A phenylalanine flanked by two glycines marked the site on the target, a DUF1905 domain-containing protein from Microbacterium. The binder was an antibody Fv. All structures and binding effects reported here were computed, not measured in a laboratory.

Target sequence: MADPRLEVYRRDQVYPVRMIIEFDGDVFRWDAREDSAWFFTAVPPELSEEIREIPRPYRGFGSVRVRAQIGGSEWSTSIFPGSSGSYVLPLKKKVRDAESLVEGGPVSVRLEVLDG

Starting design: VH: DVQLQESGPSLVKPSQTLSLTCSVTGDEEAKLGASWIRKFPGNRLEYMGYVFLDGNKKYNPSLKSRISITRDTSKNQYYLDLNSVTTEDTATYYCANEEFEYWGQGTLVTVSA VL: DIVLTQSPATLSVTPGNSVSLSCRASQSINNFLHWYQQKSHESPRLLIKAASTLESGIPSRFSGSGSGTDFTLSINSVETEDFGMYFCQQLSKFPVTFGGGTKLEIK

Numbering ran sequentially along each chain. Binder residues are labelled heavy or light, and all others belong to the target. Each candidate was compared with the working design, the best so far, which changed only where stated.

## Candidate 1

Heavy p.Gly33Ser altered a CDR-H1 residue grazing Phe61, and light p.Phe32Asp removed a CDR-L1 ring lying against Pro55, Arg56 and Pro57. The predicted hold on the target loosened. No reliable pose emerged, but aspartate plausibly suited the proline-rich surface poorly.

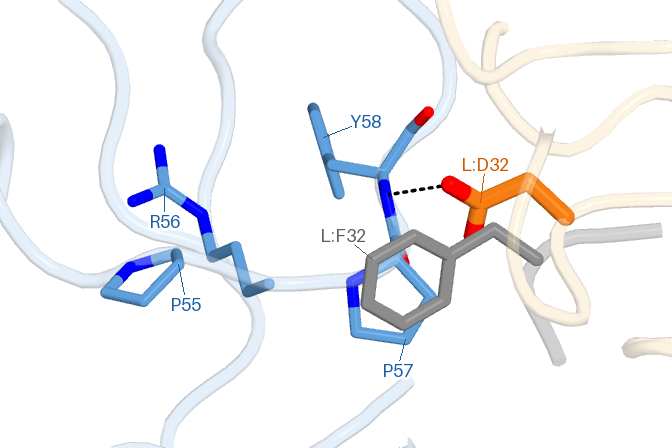
Light p.Phe32Asp beside Pro55 to Tyr58, with the old side chain gray, the new one orange and target residues blue. Throughout, dashed lines are the polar contacts of just the one model drawn; some don't hold up in repeat predictions, and the text doesn't count them.

## Candidate 2

Heavy p.Lys58Phe changed a CDR-H2 residue brushing Tyr58, while light p.Phe32Tyr added a hydroxyl to the ring on Pro55 to Pro57. The pair seemed to disfavor predicted complex formation. The pose was too uncertain to show why.

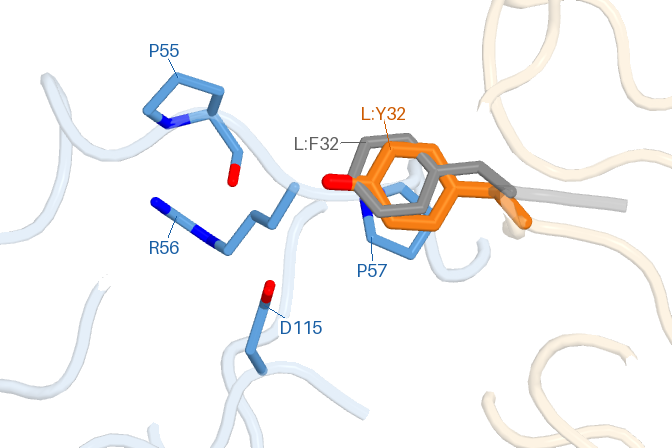
Light p.Phe32Tyr with Pro55, Arg56, Pro57 and Asp115.

## Candidate 3

Heavy p.Glu29Ile, p.Asp54Gly, p.Lys58Phe and p.Glu99Asn were combined. Respectively, the old residues salt-bridged Lys92, hydrogen-bonded Ser83, brushed Tyr58, and paired with Arg59 and Arg65. The binder was predicted to bind much more loosely. Its placement was unresolved, though losing three carboxylates probably cost polar anchoring.

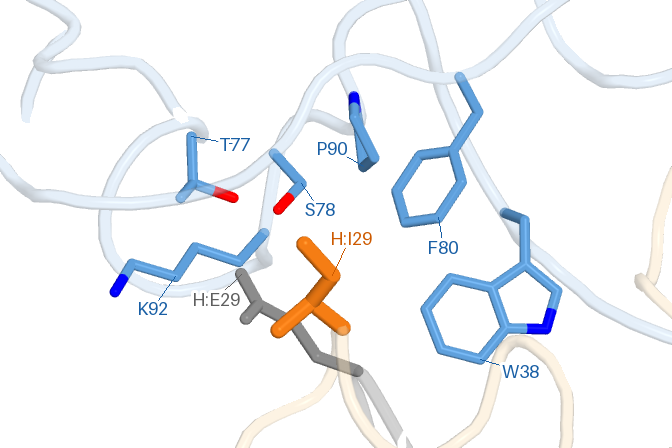
Heavy p.Glu29Ile near Thr77 and Lys92.

## Candidate 4

Heavy p.Asp54Ser shortened the CDR-H2 residue contacting Trp30, Gly82 and Ser83, and light p.Val96Lys replaced a CDR-L3 residue just reaching Tyr58. Predicted affinity was lower. The lysine met Tyr58 and bonded to the Gly60 backbone, but the serine retained only Trp30. The lost Ser83 hydrogen bonds may have outweighed the gain.

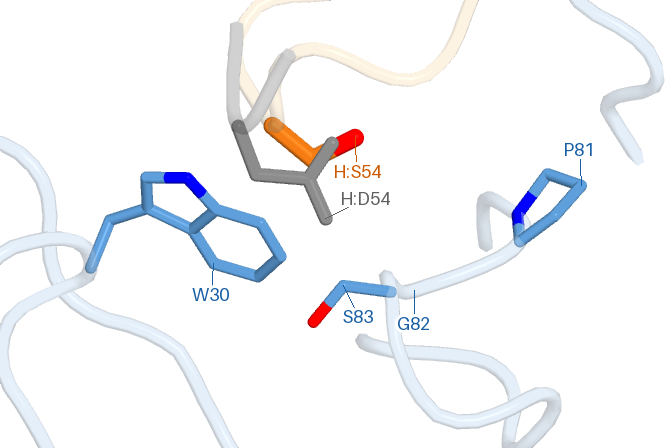
Heavy p.Asp54Ser with Trp30, Gly82 and Ser83.

## Candidate 5

In CDR-H1, heavy p.Leu32Met changed a residue resting on Trp38 and Phe80, and heavy p.Ser35Arg enlarged one skirting Gly60 and Phe61. The modelled hold loosened sharply. No dependable pose was obtained; arginine may have crowded the target loop.

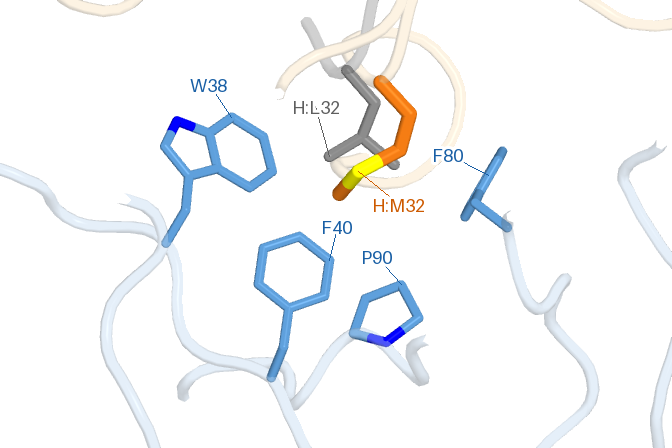
Heavy p.Leu32Met near Trp38 and Phe80.

## Candidate 6

Heavy p.Phe52Tyr modified the CDR-H2 ring among Phe40, Phe80 and Val88, and light p.Phe32Gln replaced the ring on Pro55 to Pro57. Computed complex formation was disfavored. The binder shifted, leaving the tyrosine on Phe80 alone and the glutamine on Tyr58. The nonpolar patch possibly accommodated a hydroxyl poorly.

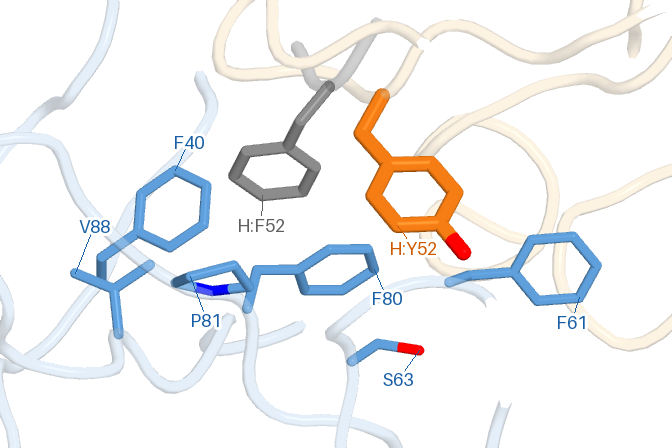
Heavy p.Phe52Tyr with Phe40, Phe80 and Val88.

## Candidate 7

Heavy p.Leu32Tyr changed the contact with Trp38 and Phe80, heavy p.Gly33Tyr and p.Ser35Asp altered residues bordering Phe61, and light p.Leu91Ile changed a CDR-L3 contact with Pro57 and Tyr58. The binder was expected to bind about as before. In a shifted pose, both tyrosines met Phe80, and the first added Pro90. Backbone bonds to Phe61 and Ser83 disappeared, perhaps cancelling that extra packing.

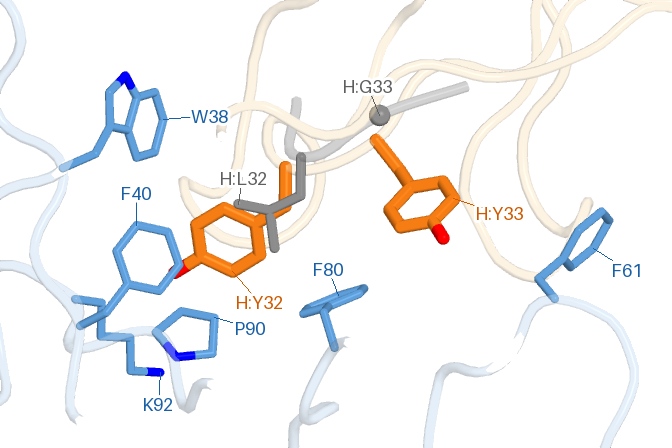
Heavy p.Leu32Tyr and p.Gly33Tyr near Trp38, Phe61, Phe80 and Pro90.

## Candidate 8

Heavy p.Asn56Ile replaced a CDR-H2 residue bonded to the Pro81 backbone, and heavy p.Glu98Ile a CDR-H3 residue bonded to Gly60, Ser63 and Ser78. Predicted affinity was far lower. The pose was indeterminate, but isoleucine side chains could not have supplied the former hydrogen bonds.

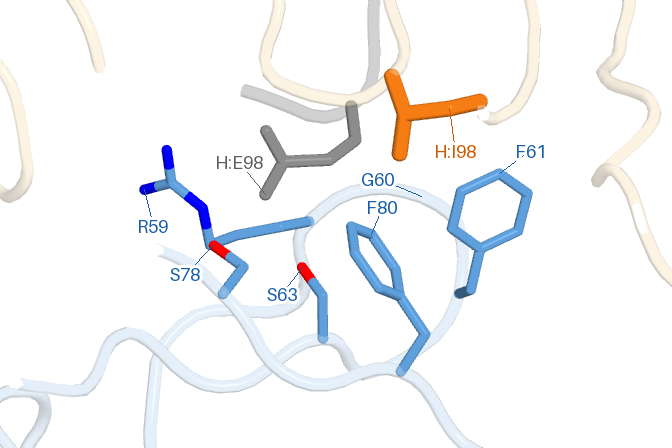
Heavy p.Glu98Ile with Gly60, Phe61, Ser63 and Ser78.

## Candidate 9

Heavy p.Leu32Ala, p.Ser35Ile and p.Tyr50Phe accompanied light p.Leu91Asp. The old residues respectively met Trp38 and Phe80, grazed Gly60 and Phe61, bonded to the Phe61 backbone, and touched Pro57 and Tyr58. The predicted hold loosened. The binder moved, and the aspartate salt-bridged Arg59 but left Pro57. Heavy Phe52 lost Phe40 and Val88, so reduced nonpolar packing was a possible cause.

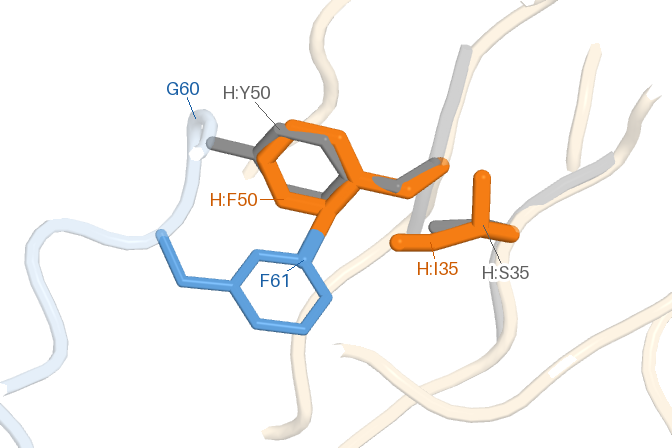
Heavy p.Tyr50Phe and p.Ser35Ile near Gly60 and Phe61, with the old binder superposed on the new pose.

## Candidate 10

Heavy p.Leu53Gly removed a CDR-H2 side chain touching Trp30, Trp38 and Phe40, while heavy p.Glu98Asn changed the partner of Gly60, Ser63 and Ser78. The pair seemed to favor predicted complex formation and entered the working design. The glycine made little contact, whereas the asparagine kept Ser63 and gained backbone bonds at Gly60 and Phe61. Its amide, able to donate hydrogen bonds, may have suited the loop better than a carboxylate.

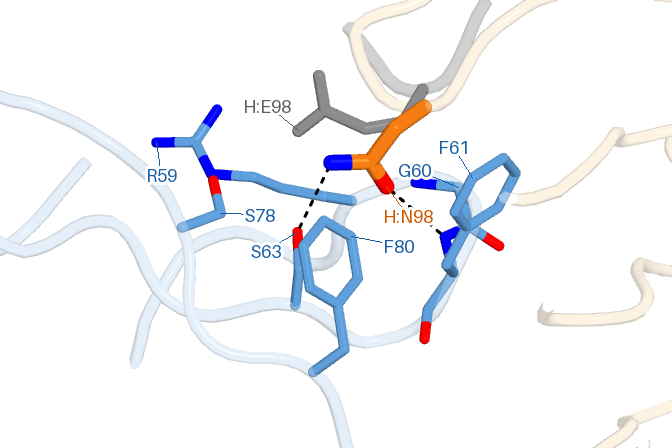
Heavy p.Glu98Asn with Gly60, Phe61, Ser63 and Ser78.

## Candidate 11

Heavy p.Ala30Leu, p.Ala34Val, p.Gly53Phe and p.Phe100Tyr were combined. The first old residue lacked a stable contact, the next two grazed Phe61 and Trp30 respectively, and the last lay on Gly60. The binder was predicted to bind much more loosely. The new phenylalanine reached Trp30, Trp38 and Phe40, yet heavy Tyr50 lost its Phe61 bond and heavy Phe52 left Val88. Added bulk may have displaced these neighbors.

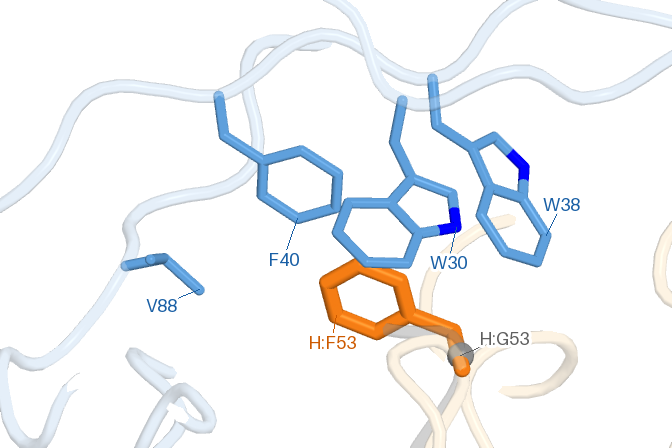
Heavy p.Gly53Phe with Trp30, Trp38 and Phe40.

## Candidate 12

Heavy p.Tyr50Phe and p.Gly53Ile joined light p.Leu91Ile and p.Ser92Trp. The old residues respectively engaged Gly60 and Phe61, skimmed Trp30, met Pro57 and Tyr58, and grazed Arg56. Predicted affinity was higher, and all four were retained. The tryptophan covered Pro55 to Pro57, heavy Ile53 met Trp38 and Phe40, and heavy Phe50 lay against Tyr58 and Phe61. Broader nonpolar packing probably helped, although no substitution was isolated.

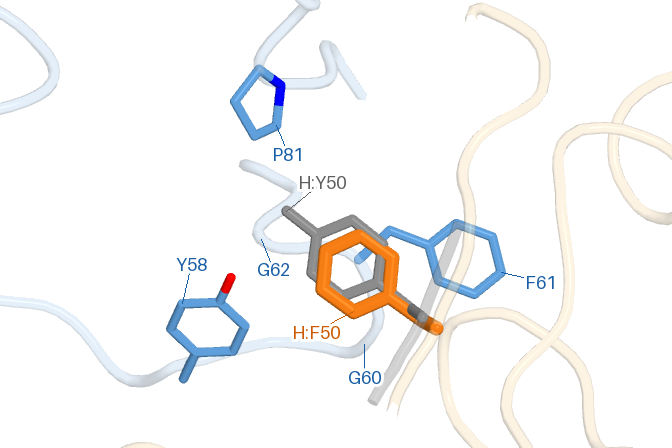
Heavy p.Tyr50Phe near Tyr58, Gly60 and Phe61.

## Candidate 13

Light p.Phe32Tyr and p.Ile91Leu changed two residues touching Pro57, the latter also backbone-bonded to Tyr58. The computed hold loosened. The tyrosine kept Pro57, but the leucine lost it and light Trp92 left Pro55, suggesting a poorer fit along the prolines.

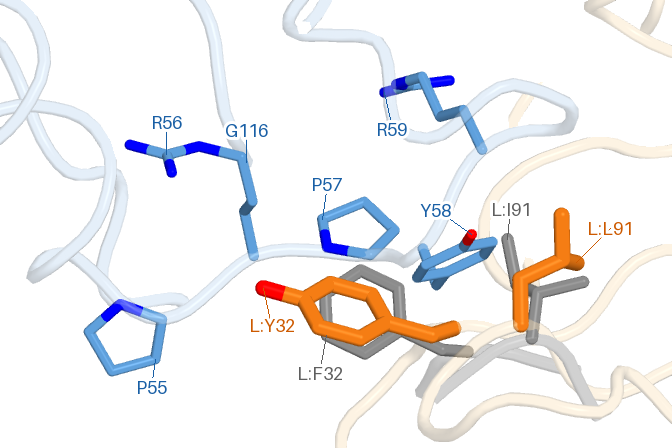
Light p.Phe32Tyr and p.Ile91Leu beside Pro55 to Arg59.

## Candidate 14

Heavy p.Asn97Arg, p.Asn98Leu and p.Phe100Thr came with light p.Phe32Met. The old residues respectively brushed Phe61, bonded to Gly60, Phe61 and Ser63, grazed Gly60, and touched Pro57. Predicted complex formation was strongly disfavored. The pose changed, the arginine found no stable partner, and the leucine kept only Phe80. Losing hydrogen bonds to the loop probably contributed.

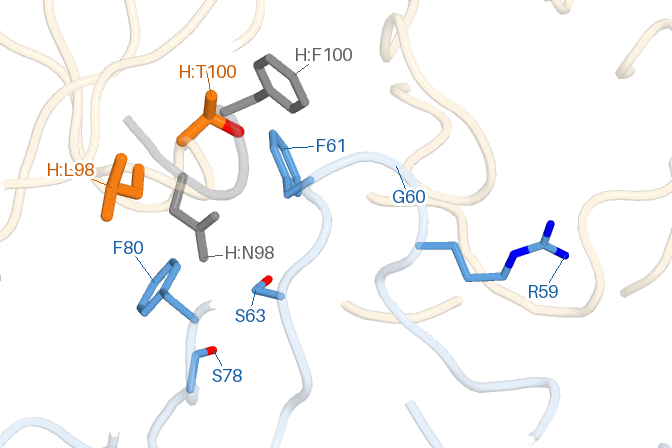
Heavy p.Asn98Leu and p.Phe100Thr with Gly60, Phe61, Ser63 and Phe80.

## Candidate 15

Heavy p.Phe100Tyr and light p.Val96Pro changed residues in marginal contact with Gly60 and Tyr58, respectively. The binder was predicted to bind tighter, and both were carried forward. The tyrosine settled against Gly60, and light Trp92 gained a backbone bond to Tyr58. The proline made no lasting contact but may have stiffened CDR-L3 in a useful shape.

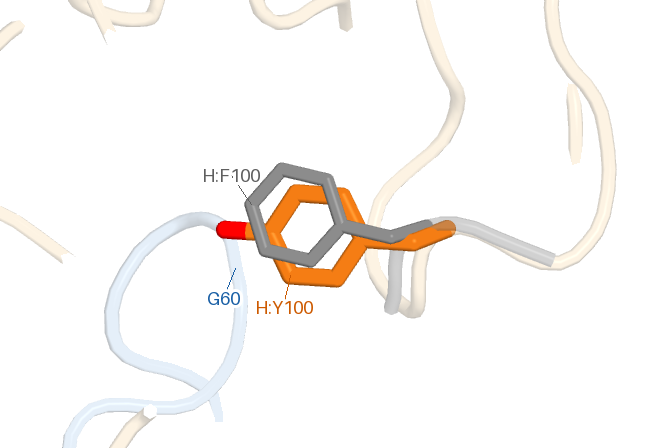
Heavy p.Phe100Tyr beside Gly60.

## Candidate 16

Heavy p.Ile53Thr, p.Asp54Ser and p.Lys58Ser accompanied light p.Phe32Tyr. The old residues respectively met Trp38 and Phe40, bonded to Ser83, touched Tyr58, and lay on Pro57. Predicted affinity was much lower. The tyrosine bonded to Asp115, but the smaller heavy side chains lost most of their contacts and heavy Asn56 left Gly82 and Ser83. CDR-H2 had apparently lost its anchorage.

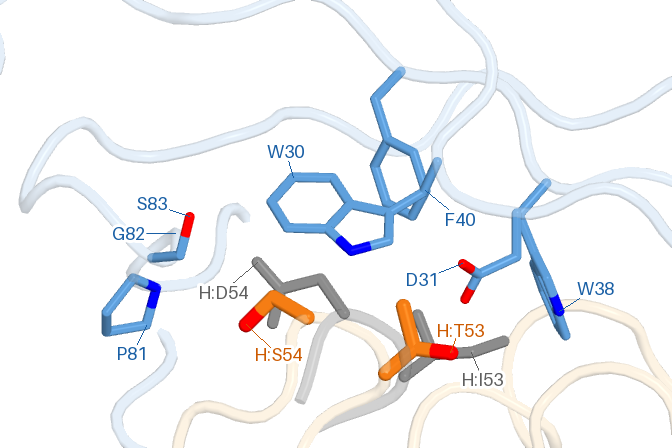
Heavy p.Asp54Ser and p.Ile53Thr with Trp30, Trp38, Phe40 and Ser83.

## Candidate 17

Heavy p.Gly33Leu and p.Phe50Leu altered residues beside Phe61, heavy p.Ile53Val shortened the contact with Trp38 and Phe40, and heavy p.Asp54Asn neutralized the partner of Ser83. The modelled hold loosened greatly. Both leucines reached Gly60, but the valine lost Phe40 and the asparagine kept only Trp30. Even a similarly sized amide seemed unable to sustain the Ser83 bonds.

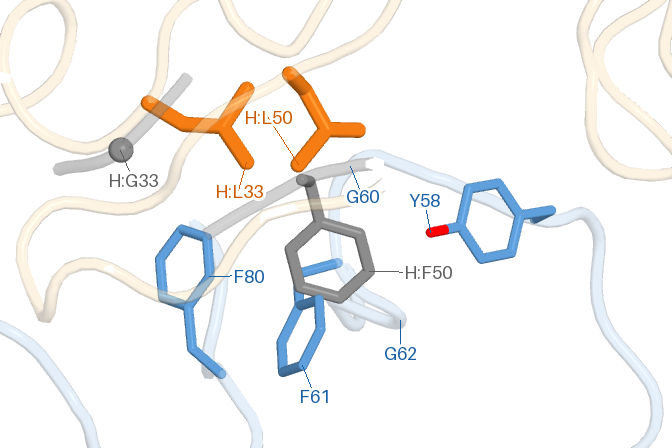
Heavy p.Phe50Leu and p.Gly33Leu near Tyr58, Gly60 and Phe61.

## Candidate 18

Heavy p.Asn98Ser shortened the residue bonded to Phe61 and Ser63, and light p.Ala50Tyr enlarged a CDR-L2 residue grazing Gly116. The pair seemed to strongly disfavor predicted complex formation. The tyrosine bonded to Arg59 and touched Gly116, but the serine only rested on Phe61, probably too short to keep the hydrogen bonds.

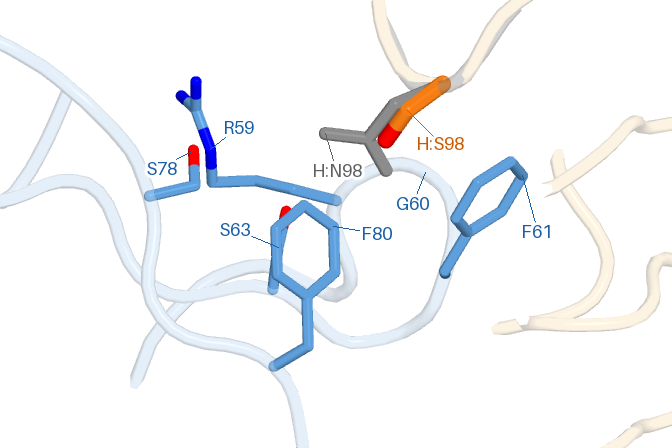
Heavy p.Asn98Ser with Phe61, Ser63 and Phe80.

## Overall design and site preferences

Candidate 15 was the best overall, with a confidently modelled interface and much stronger predicted binding than the start. It carried heavy p.Tyr50Phe, p.Leu53Ile, p.Glu98Asn and p.Phe100Tyr, and light p.Leu91Ile, p.Ser92Trp and p.Val96Pro.

Final sequence: VH: DVQLQESGPSLVKPSQTLSLTCSVTGDEEAKLGASWIRKFPGNRLEYMGFVFIDGNKKYNPSLKSRISITRDTSKNQYYLDLNSVTTEDTATYYCANNEYEYWGQGTLVTVSA VL: DIVLTQSPATLSVTPGNSVSLSCRASQSINNFLHWYQQKSHESPRLLIKAASTLESGIPSRFSGSGSGTDFTLSINSVETEDFGMYFCQQIWKFPPTFGGGTKLEIK

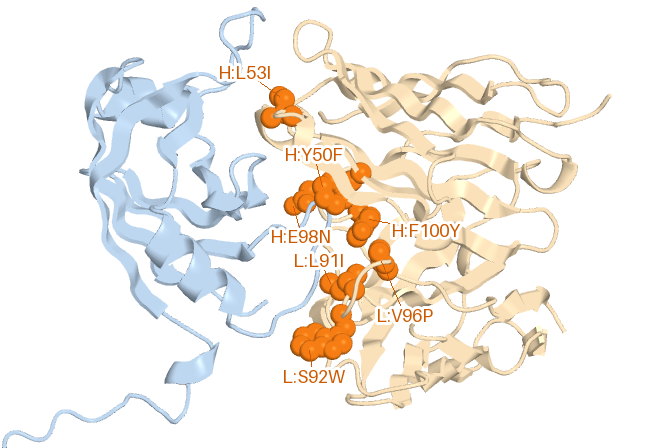
The final complex, with the target pale blue, the binder pale orange and side chains differing from the start as orange spheres.

Substitutions were always grouped, so individual preferences remained inferences. The predictions favored nonpolar side chains, heavy Leu32, Phe52 and Ile53, on the patch formed by Trp38, Phe40, Phe80 and Val88. Along Pro55 to Phe61 they favored rings at light Phe32 and Trp92 and heavy Phe50 and Tyr100, supported by branched light Ile91 and rigid light Pro96. The preferred polar anchors were the heavy Asp54 carboxylate at Ser83, the heavy Asn56 amide at Pro81, the heavy Asn98 amide at Phe61 and Ser63, and acidic heavy Glu99 at Arg59.

The predictions argued against replacing heavy Asp54 or light Phe32, placing aliphatic residues or serine at heavy position 98, and introducing arginine beside Phe61. New contacts generally did not compensate for losing these anchors.